Tuning a nanobody against a DUF7716 protein

The target is a DUF7716 domain-containing protein from Pseudomonadota, and the sequence used here may be just one domain of it. The site spans strands, loops and parts of helices, where many acidic side chains lie alongside leucines and tyrosines.

Target sequence: MQIVKKEKIKLSDFIVFVKNNIKIVKEDFCLYCENSDEPLSQDTWCYVDEYPTGDDNGNDVFSDFVVNNDLELLYYGEQFTDVINNVLMQEDEPDIYIIIEALNYYMENDDFLDFDK

The binder is a nanobody of 125 residues, with the usual binding loops CDR1, CDR2 and CDR3.

Starting sequence: DVQLVESGGGLVQAGGSLRLSCAASGFKFKRYAMYWGRQAPGKGREWVSGITYKGKKTAYASSVKGRFTISRDNAKNTLYLQMNNLKPEDTALYYCAKDLRILRRLTDGLDGLYWGQGTQVTVSS

Folding the sequences together gives this model.
Amino acid sequence: MQIVKKEKIKLSDFIVFVKNNIKIVKEDFCLYCENSDEPLSQDTWCYVDEYPTGDDNGNDVFSDFVVNNDLELLYYGEQFTDVINNVLMQEDEPDIYIIIEALNYYMENDDFLDFDK
Amino acid sequence: DVQLVESGGGLVQAGGSLRLSCAASGFKFKRYAMYWGRQAPGKGREWVSGITYKGKKTAYASSVKGRFTISRDNAKNTLYLQMNNLKPEDTALYYCAKDLRILRRLTDGLDGLYWGQGTQVTVSS
Repeated sequence: MQIVKKEKIKLSDFIVFVKNNIKIVKEDFCLYCENSDEPLSQDTWCYVDEYPTGDDNGNDVFSDFVVNNDLELLYYGEQFTDVINNVLMQEDEPDIYIIIEALNYYMENDDFLDFDK
Repeated sequence: DVQLVESGGGLVQAGGSLRLSCAASGFKFKRYAMYWGRQAPGKGREWVSGITYKGKKTAYASSVKGRFTISRDNAKNTLYLQMNNLKPEDTALYYCAKDLRILRRLTDGLDGLYWGQGTQVTVSS
């Protein structure tokens, strides 16, 4: 399943969509935001677009959509889906709040949230 | 333009300590993993240490683990290397390095990094 790119979407809606399709979604997207310093919440607006490419020196080159909307990378698609899969391995029906907590934890700690504490 | 300016090198006796600094500019420092590398006389460049963009995870070459501490201050756009219990084999030109790609996980390799000009550390017997 190919994720639609160049799209603004509420984070909670995007999480539900990816979670419900987790076994078939392609991870070739990135999640972006307007302000990467703010923690994610269910009311956060995010943007879905492609992975950055590289210039001749290997530096990131972002799409016109990312540049024109002044967006900042939050997650590579692989990271985003890895967090959701990790939560699903610990909880059969996780609510949106625990998934968002796990995403924020991953961003802050470069590690997965462990629920057995 | 990306600039990495190392300082804090010098001559020190074995067993001594130095603290290296790297002033970064021209990029969003807090969004990139940062590294230290070194090049001893007659040898190739060696990966020494790395730190994640938030500073929560660190990694070290086995030769320096327990003696060196990498840290960062994202408010000051500055990377640090505290070097304790220095040995003559630590003598090298020490380089600050920036991951070329934003939000990347730590690597223990030399590829895909932008390097500073280096600061000389000389450890005498």

All structures and effects described here come from computation, not from experiment. Residues are numbered sequentially along each chain, not by an antibody scheme. Each mutant is made from the best design so far, called the parent, and is compared with it.

Introduced into the starting binder, Arg31 to Gln produces a large gain in predicted binding. In CDR1, the arginine hydrogen-bonds to target Ser36 and to the backbone of target Leu73. Glutamine keeps the backbone bond, gives up Ser36 and settles against target Glu72. Nearby, binder Lys28 gains a salt bridge to target Asp70, while CDR2 loses some contacts. The shorter side chain may let CDR1 fit better, even at the cost of a positive charge beside an acidic surface. This mutant becomes the parent.

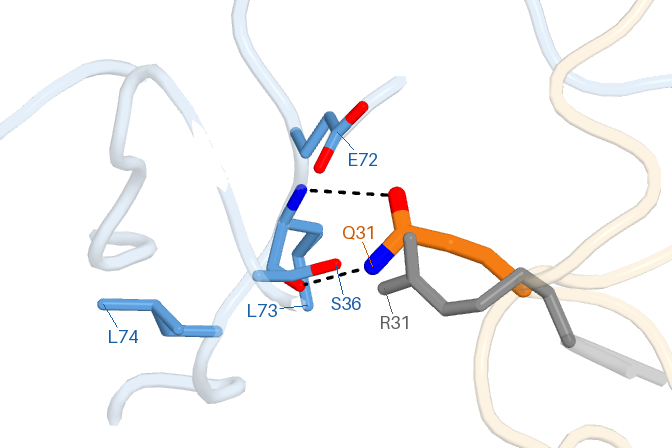
Arg31 to Gln near target Ser36, Glu72 and Leu73, with the old side chain in gray, the new one in orange and target residues in blue. Each close-up shows one of several predicted models, with close polar atoms joined by dashes; the description keeps to bonds found in a majority of the models.

Bearing Tyr32 to Ser, the binder is predicted to bind much less strongly. The parent's tyrosine reaches from CDR1 to hydrogen-bond with target Asp60. Serine also has a hydroxyl but probably cannot span that distance. The mutant cannot be placed reliably on the target, so its contacts are unknown, and Tyr32 stays.

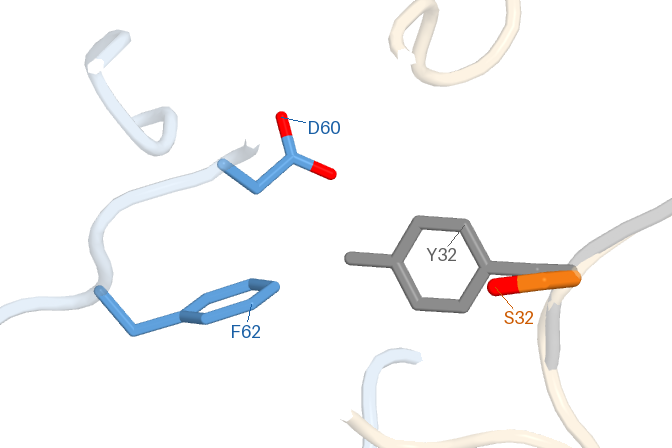
Tyr32 to Ser, overlaid on the parent's pose, near target Asp60 and Phe62.

The mutant combining Thr52 to Asn with Ile102 to Ala shows improved binding in the model. In CDR2, threonine has no lasting contact, whereas asparagine hydrogen-bonds to the backbone of target Glu108. In CDR3, alanine gives up the isoleucine's packing against target Leu73 and Tyr76, but its backbone now bonds to target Asp60 as well as Tyr76. The amide's longer reach or a closer approach of CDR3 could explain the gain, and the two cannot be separated here. Both changes pass into the new parent.

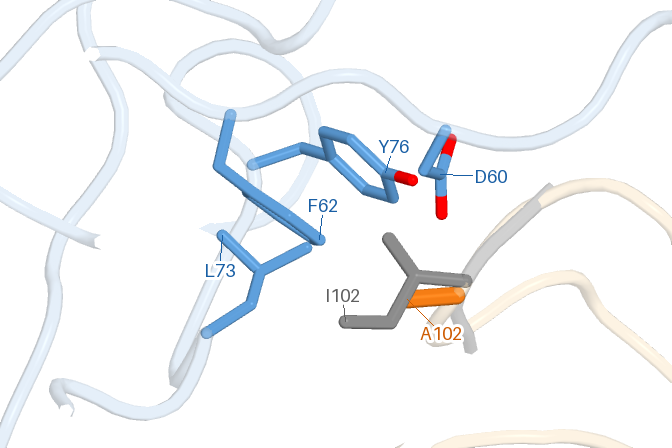
Ile102 to Ala among target Asp60, Phe62, Leu73 and Tyr76.

With Tyr53 to Gly and Lys54 to Arg, both in CDR2, predicted binding worsens. The tyrosine only grazes target Met107, and glycine makes no stable contact. Arginine keeps the lysine's contacts with target Ser36, Met107 and Glu108 and adds a salt bridge to Glu108. Glycine may loosen the loop enough to outweigh that bridge, although neither change is tested alone. The parent is kept.

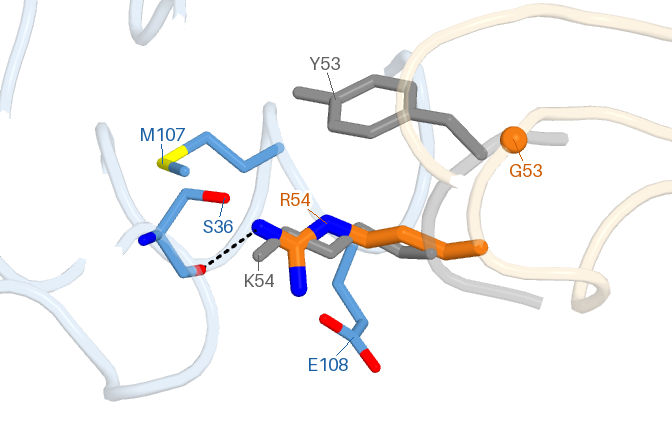
Tyr53 to Gly and Lys54 to Arg beside target Ser36, Met107 and Glu108.

Introduced together, Tyr53 to His and Arg105 to Pro produce little net change in computed binding. Histidine brushes target Met107 just as tyrosine does. In CDR3, proline loses the arginine's hydrogen bond to the backbone of target Asp110 but still rests against that residue. The bond seems dispensable, or is offset by new contacts from binder Val2 and Tyr114 around target Asn59. Neither change is carried forward.

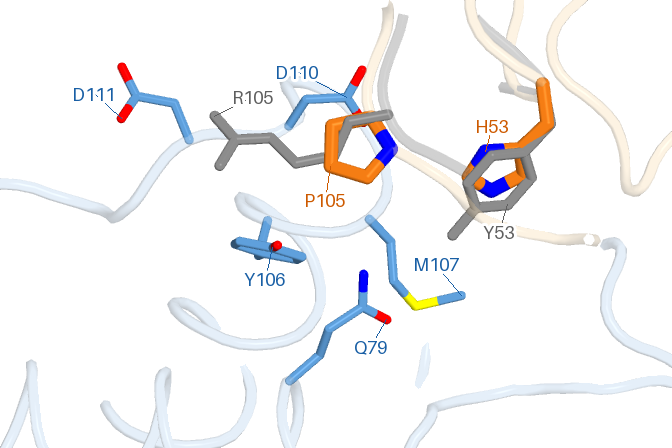
Tyr53 to His and Arg105 to Pro with target Tyr106, Met107 and Asp110.

Carrying Lys30 to Tyr and Lys56 to Ser, the binder is expected to bind far more weakly. In the parent, Lys30 of CDR1 forms salt bridges with target Asp37 and Glu72, and Lys56 of CDR2 pairs with target Glu108. Tyrosine still hydrogen-bonds to Glu72 and serine to Glu108, but the charge pairing is gone. Neutral hydroxyls appear to be poor substitutes beside these carboxylates, though the loss cannot be assigned to either position. Both lysines stay.

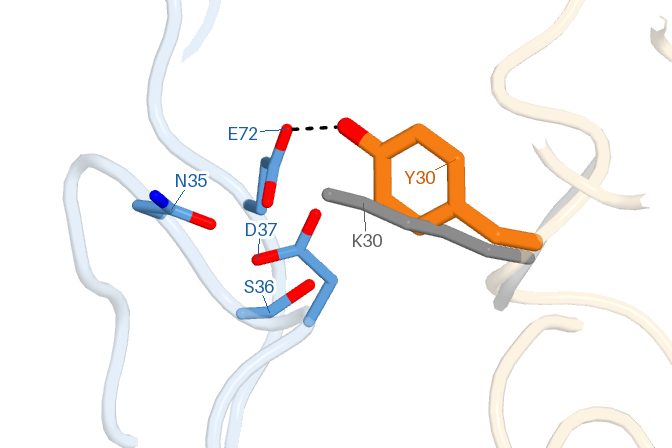
Lys30 to Tyr near target Asn35, Ser36, Asp37 and Glu72.

The Gln31 to Glu mutant shows essentially unchanged predicted binding. Glutamate keeps the hydrogen bond to the backbone of target Leu73, although the glutamine's packing is lost, as is the salt bridge from binder Lys28 to target Glu72. Since the amide and the acid fare alike and arginine fares much worse, size may matter more than charge at this position. The parent retains Gln31.

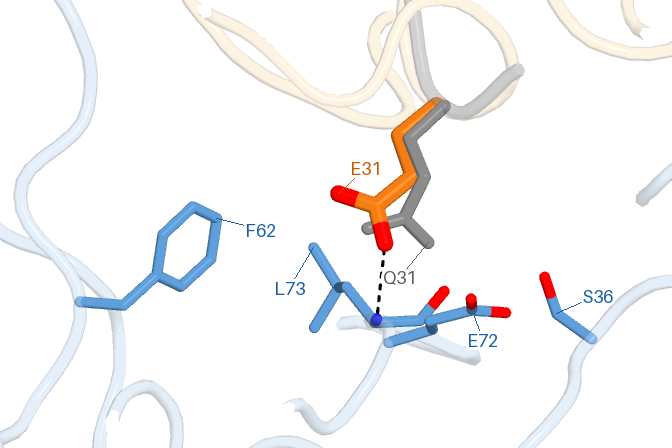
Gln31 to Glu with target Ser36, Phe62, Glu72 and Leu73.

With Leu103 to Ile, modelled binding improves. This CDR3 leucine lies against target Leu73, Leu74 and Tyr76. Isoleucine trades Leu74 for target Tyr75, and its backbone gains a hydrogen bond to target Gln79. Elsewhere, binder Asn52 gains a bond to target Asp110. The two side chains are the same size, so branching closer to the backbone probably suits the shape of this hydrophobic patch. This mutant is the new parent.

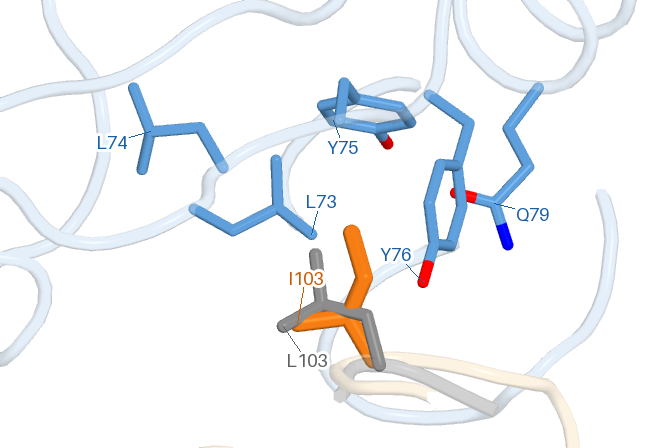
Leu103 to Ile beside target Leu73, Leu74, Tyr75, Tyr76 and Gln79.

Introduced into that parent, Ile103 to Thr produces a loss in predicted binding. Threonine still touches target Leu73 but loses Tyr75, Tyr76 and the bond to Gln79. It branches as isoleucine does but is smaller and polar, which suggests that the patch needs nonpolar bulk as well as the branch. The change is dropped.

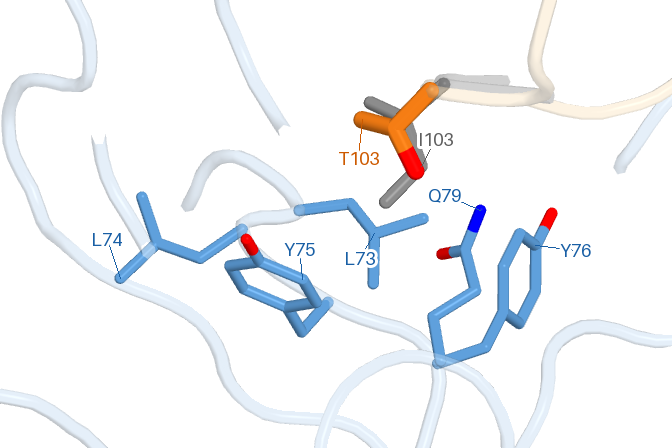
Ile103 to Thr with target Leu73, Tyr75, Tyr76 and Gln79.

Bearing Tyr32 to Gly and Ala102 to Ser, the binder is computed to bind much less strongly. In the parent, the Tyr32 side chain and the Ala102 backbone both hydrogen-bond to target Asp60. The mutant yields no dependable bound structure from which to read new contacts. Removing the tyrosine could be enough, given the result of Tyr32 to Ser, but the effect of serine at 102 remains unknown. The parent stands.

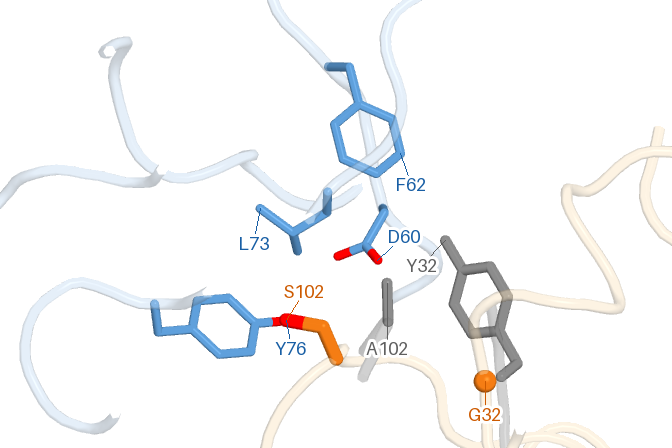
Tyr32 to Gly and Ala102 to Ser, overlaid on the parent's pose, near target Asp60, Phe62, Leu73 and Tyr76.

The Ile103 to Gly mutant shows reduced binding in the model. Without a side chain, the residue only skims target Leu73, Tyr76 and Gln79, where isoleucine is firmly seated. As with threonine, the likely cost is poorer coverage of the hydrophobic patch. Ile103 is kept.

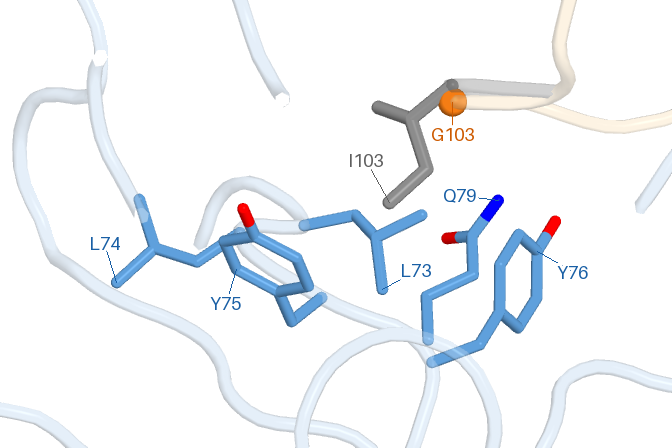
Ile103 to Gly near target Leu73, Tyr75, Tyr76 and Gln79.

With Tyr53 to Trp and Leu106 to His, predicted binding holds about level. Tryptophan lies against target Ser36 and Met107, a fuller contact than the tyrosine makes. In CDR3, histidine hydrogen-bonds to target Asp110, which the leucine holds through its backbone. Binder Ile103 meanwhile loses its bond to target Gln79, so gains and losses may cancel. Neither change is adopted.

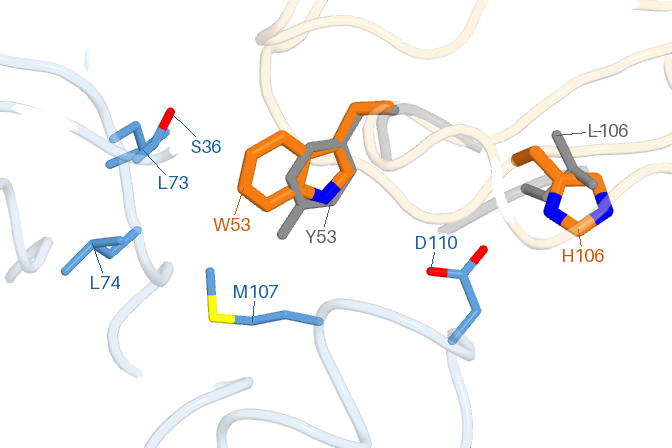
Tyr53 to Trp and Leu106 to His with target Ser36, Met107 and Asp110.

Introduced on its own, Ala102 to Val produces a large loss in computed binding. Valine keeps the backbone bonds to target Asp60 and Tyr76 and adds side-chain contact with target Asp60, Phe62 and Leu73. However, binder Val2, Gln31 and Tyr32 all lose packing. A branched side chain here probably crowds the interface and eases CDR1 away, so new local contacts need not mean a better fit. Earlier parents do accommodate the larger isoleucine, but with different residues at 52 and 103, and its removal is part of a predicted gain. Ala102 stays.

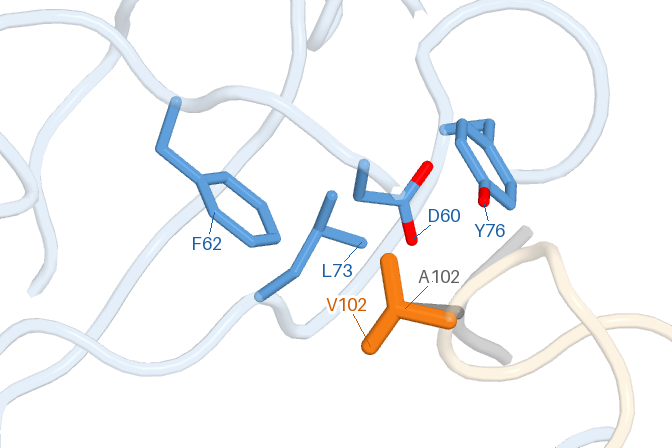
Ala102 to Val among target Asp60, Phe62, Leu73 and Tyr76.

Carrying Lys54 to Arg and Leu106 to Val, the binder is expected to bind with much the same strength. Arginine again keeps the lysine's contacts and adds a salt bridge to target Glu108, with no evident benefit. Valine preserves the bond to target Asp110, which comes from the binder's backbone. The tolerance of arginine here points to glycine at 53 as the likelier cause of the earlier CDR2 loss. The parent is unchanged.

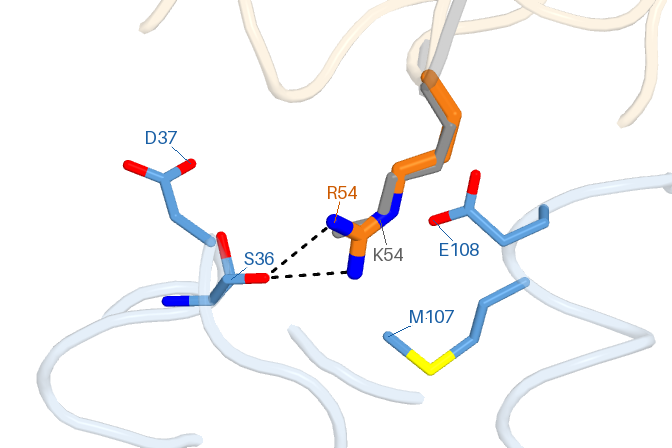
Lys54 to Arg near target Ser36, Asp37, Met107 and Glu108.

With Lys54 to Thr and Arg101 to Met, modelled binding worsens. Threonine loses the lysine's hold on target Ser36, Met107 and Glu108, and nearby binder Asn52 loses its hydrogen bonds. In CDR3, methionine leans on target Tyr76 but cannot replace the arginine's salt bridge with target Asp60. Each change removes a positive charge facing an acidic surface, and either or both may be responsible. Both are dropped.

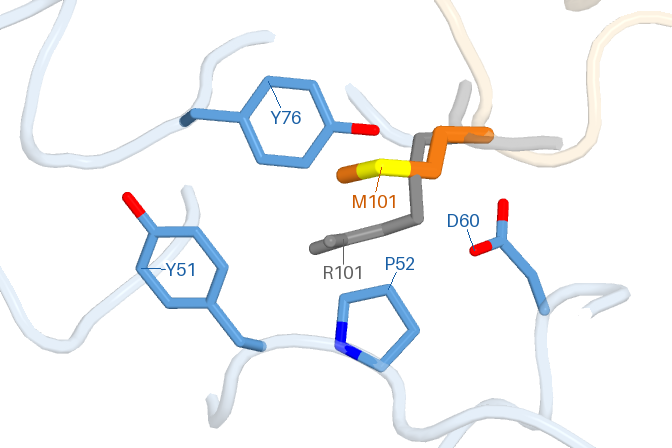
Arg101 to Met with target Tyr51, Pro52, Asp60 and Tyr76.

The best design overall carries Arg31 to Gln, Thr52 to Asn, Ile102 to Ala and Leu103 to Ile. It is predicted to bind far better than the starting nanobody, and its interface is modelled with confidence.

Final sequence: DVQLVESGGGLVQAGGSLRLSCAASGFKFKQYAMYWGRQAPGKGREWVSGINYKGKKTAYASSVKGRFTISRDNAKNTLYLQMNNLKPEDTALYYCAKDLRAIRRLTDGLDGLYWGQGTQVTVSS

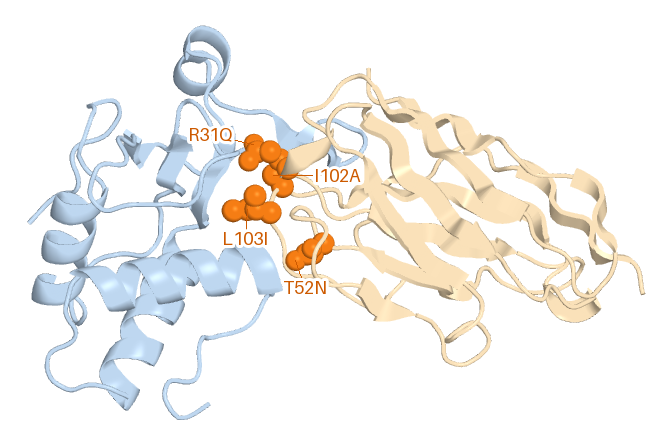
The whole final complex, with the target in pale blue, the binder in pale orange and the side chains that differ from the start as orange spheres.

The predictions favor a binder that fits closely around target Asp60 and the hydrophobic stretch from target Leu73 to Tyr76. On the binder, that means tyrosine at 32 to reach Asp60, a small alanine at 102 where the backbone does the bonding, and isoleucine at 103 to cover the patch. Position 31 does best with a mid-sized polar side chain, glutamine or glutamate, that bonds to the target's backbone.

Around this core, the predictions favor positive residues at binder positions 30, 54, 56 and 101, facing the target's carboxylates, along with asparagine at 52, although all of that evidence comes from paired changes. Binder position 53 accepts different aromatic rings, and 105 and 106 tolerate the replacements tried. The choices to avoid are arginine at 31, a small residue at 32, valine at 102, a small or polar residue at 103, probably glycine at 53, and the removal of those positive charges in pairs.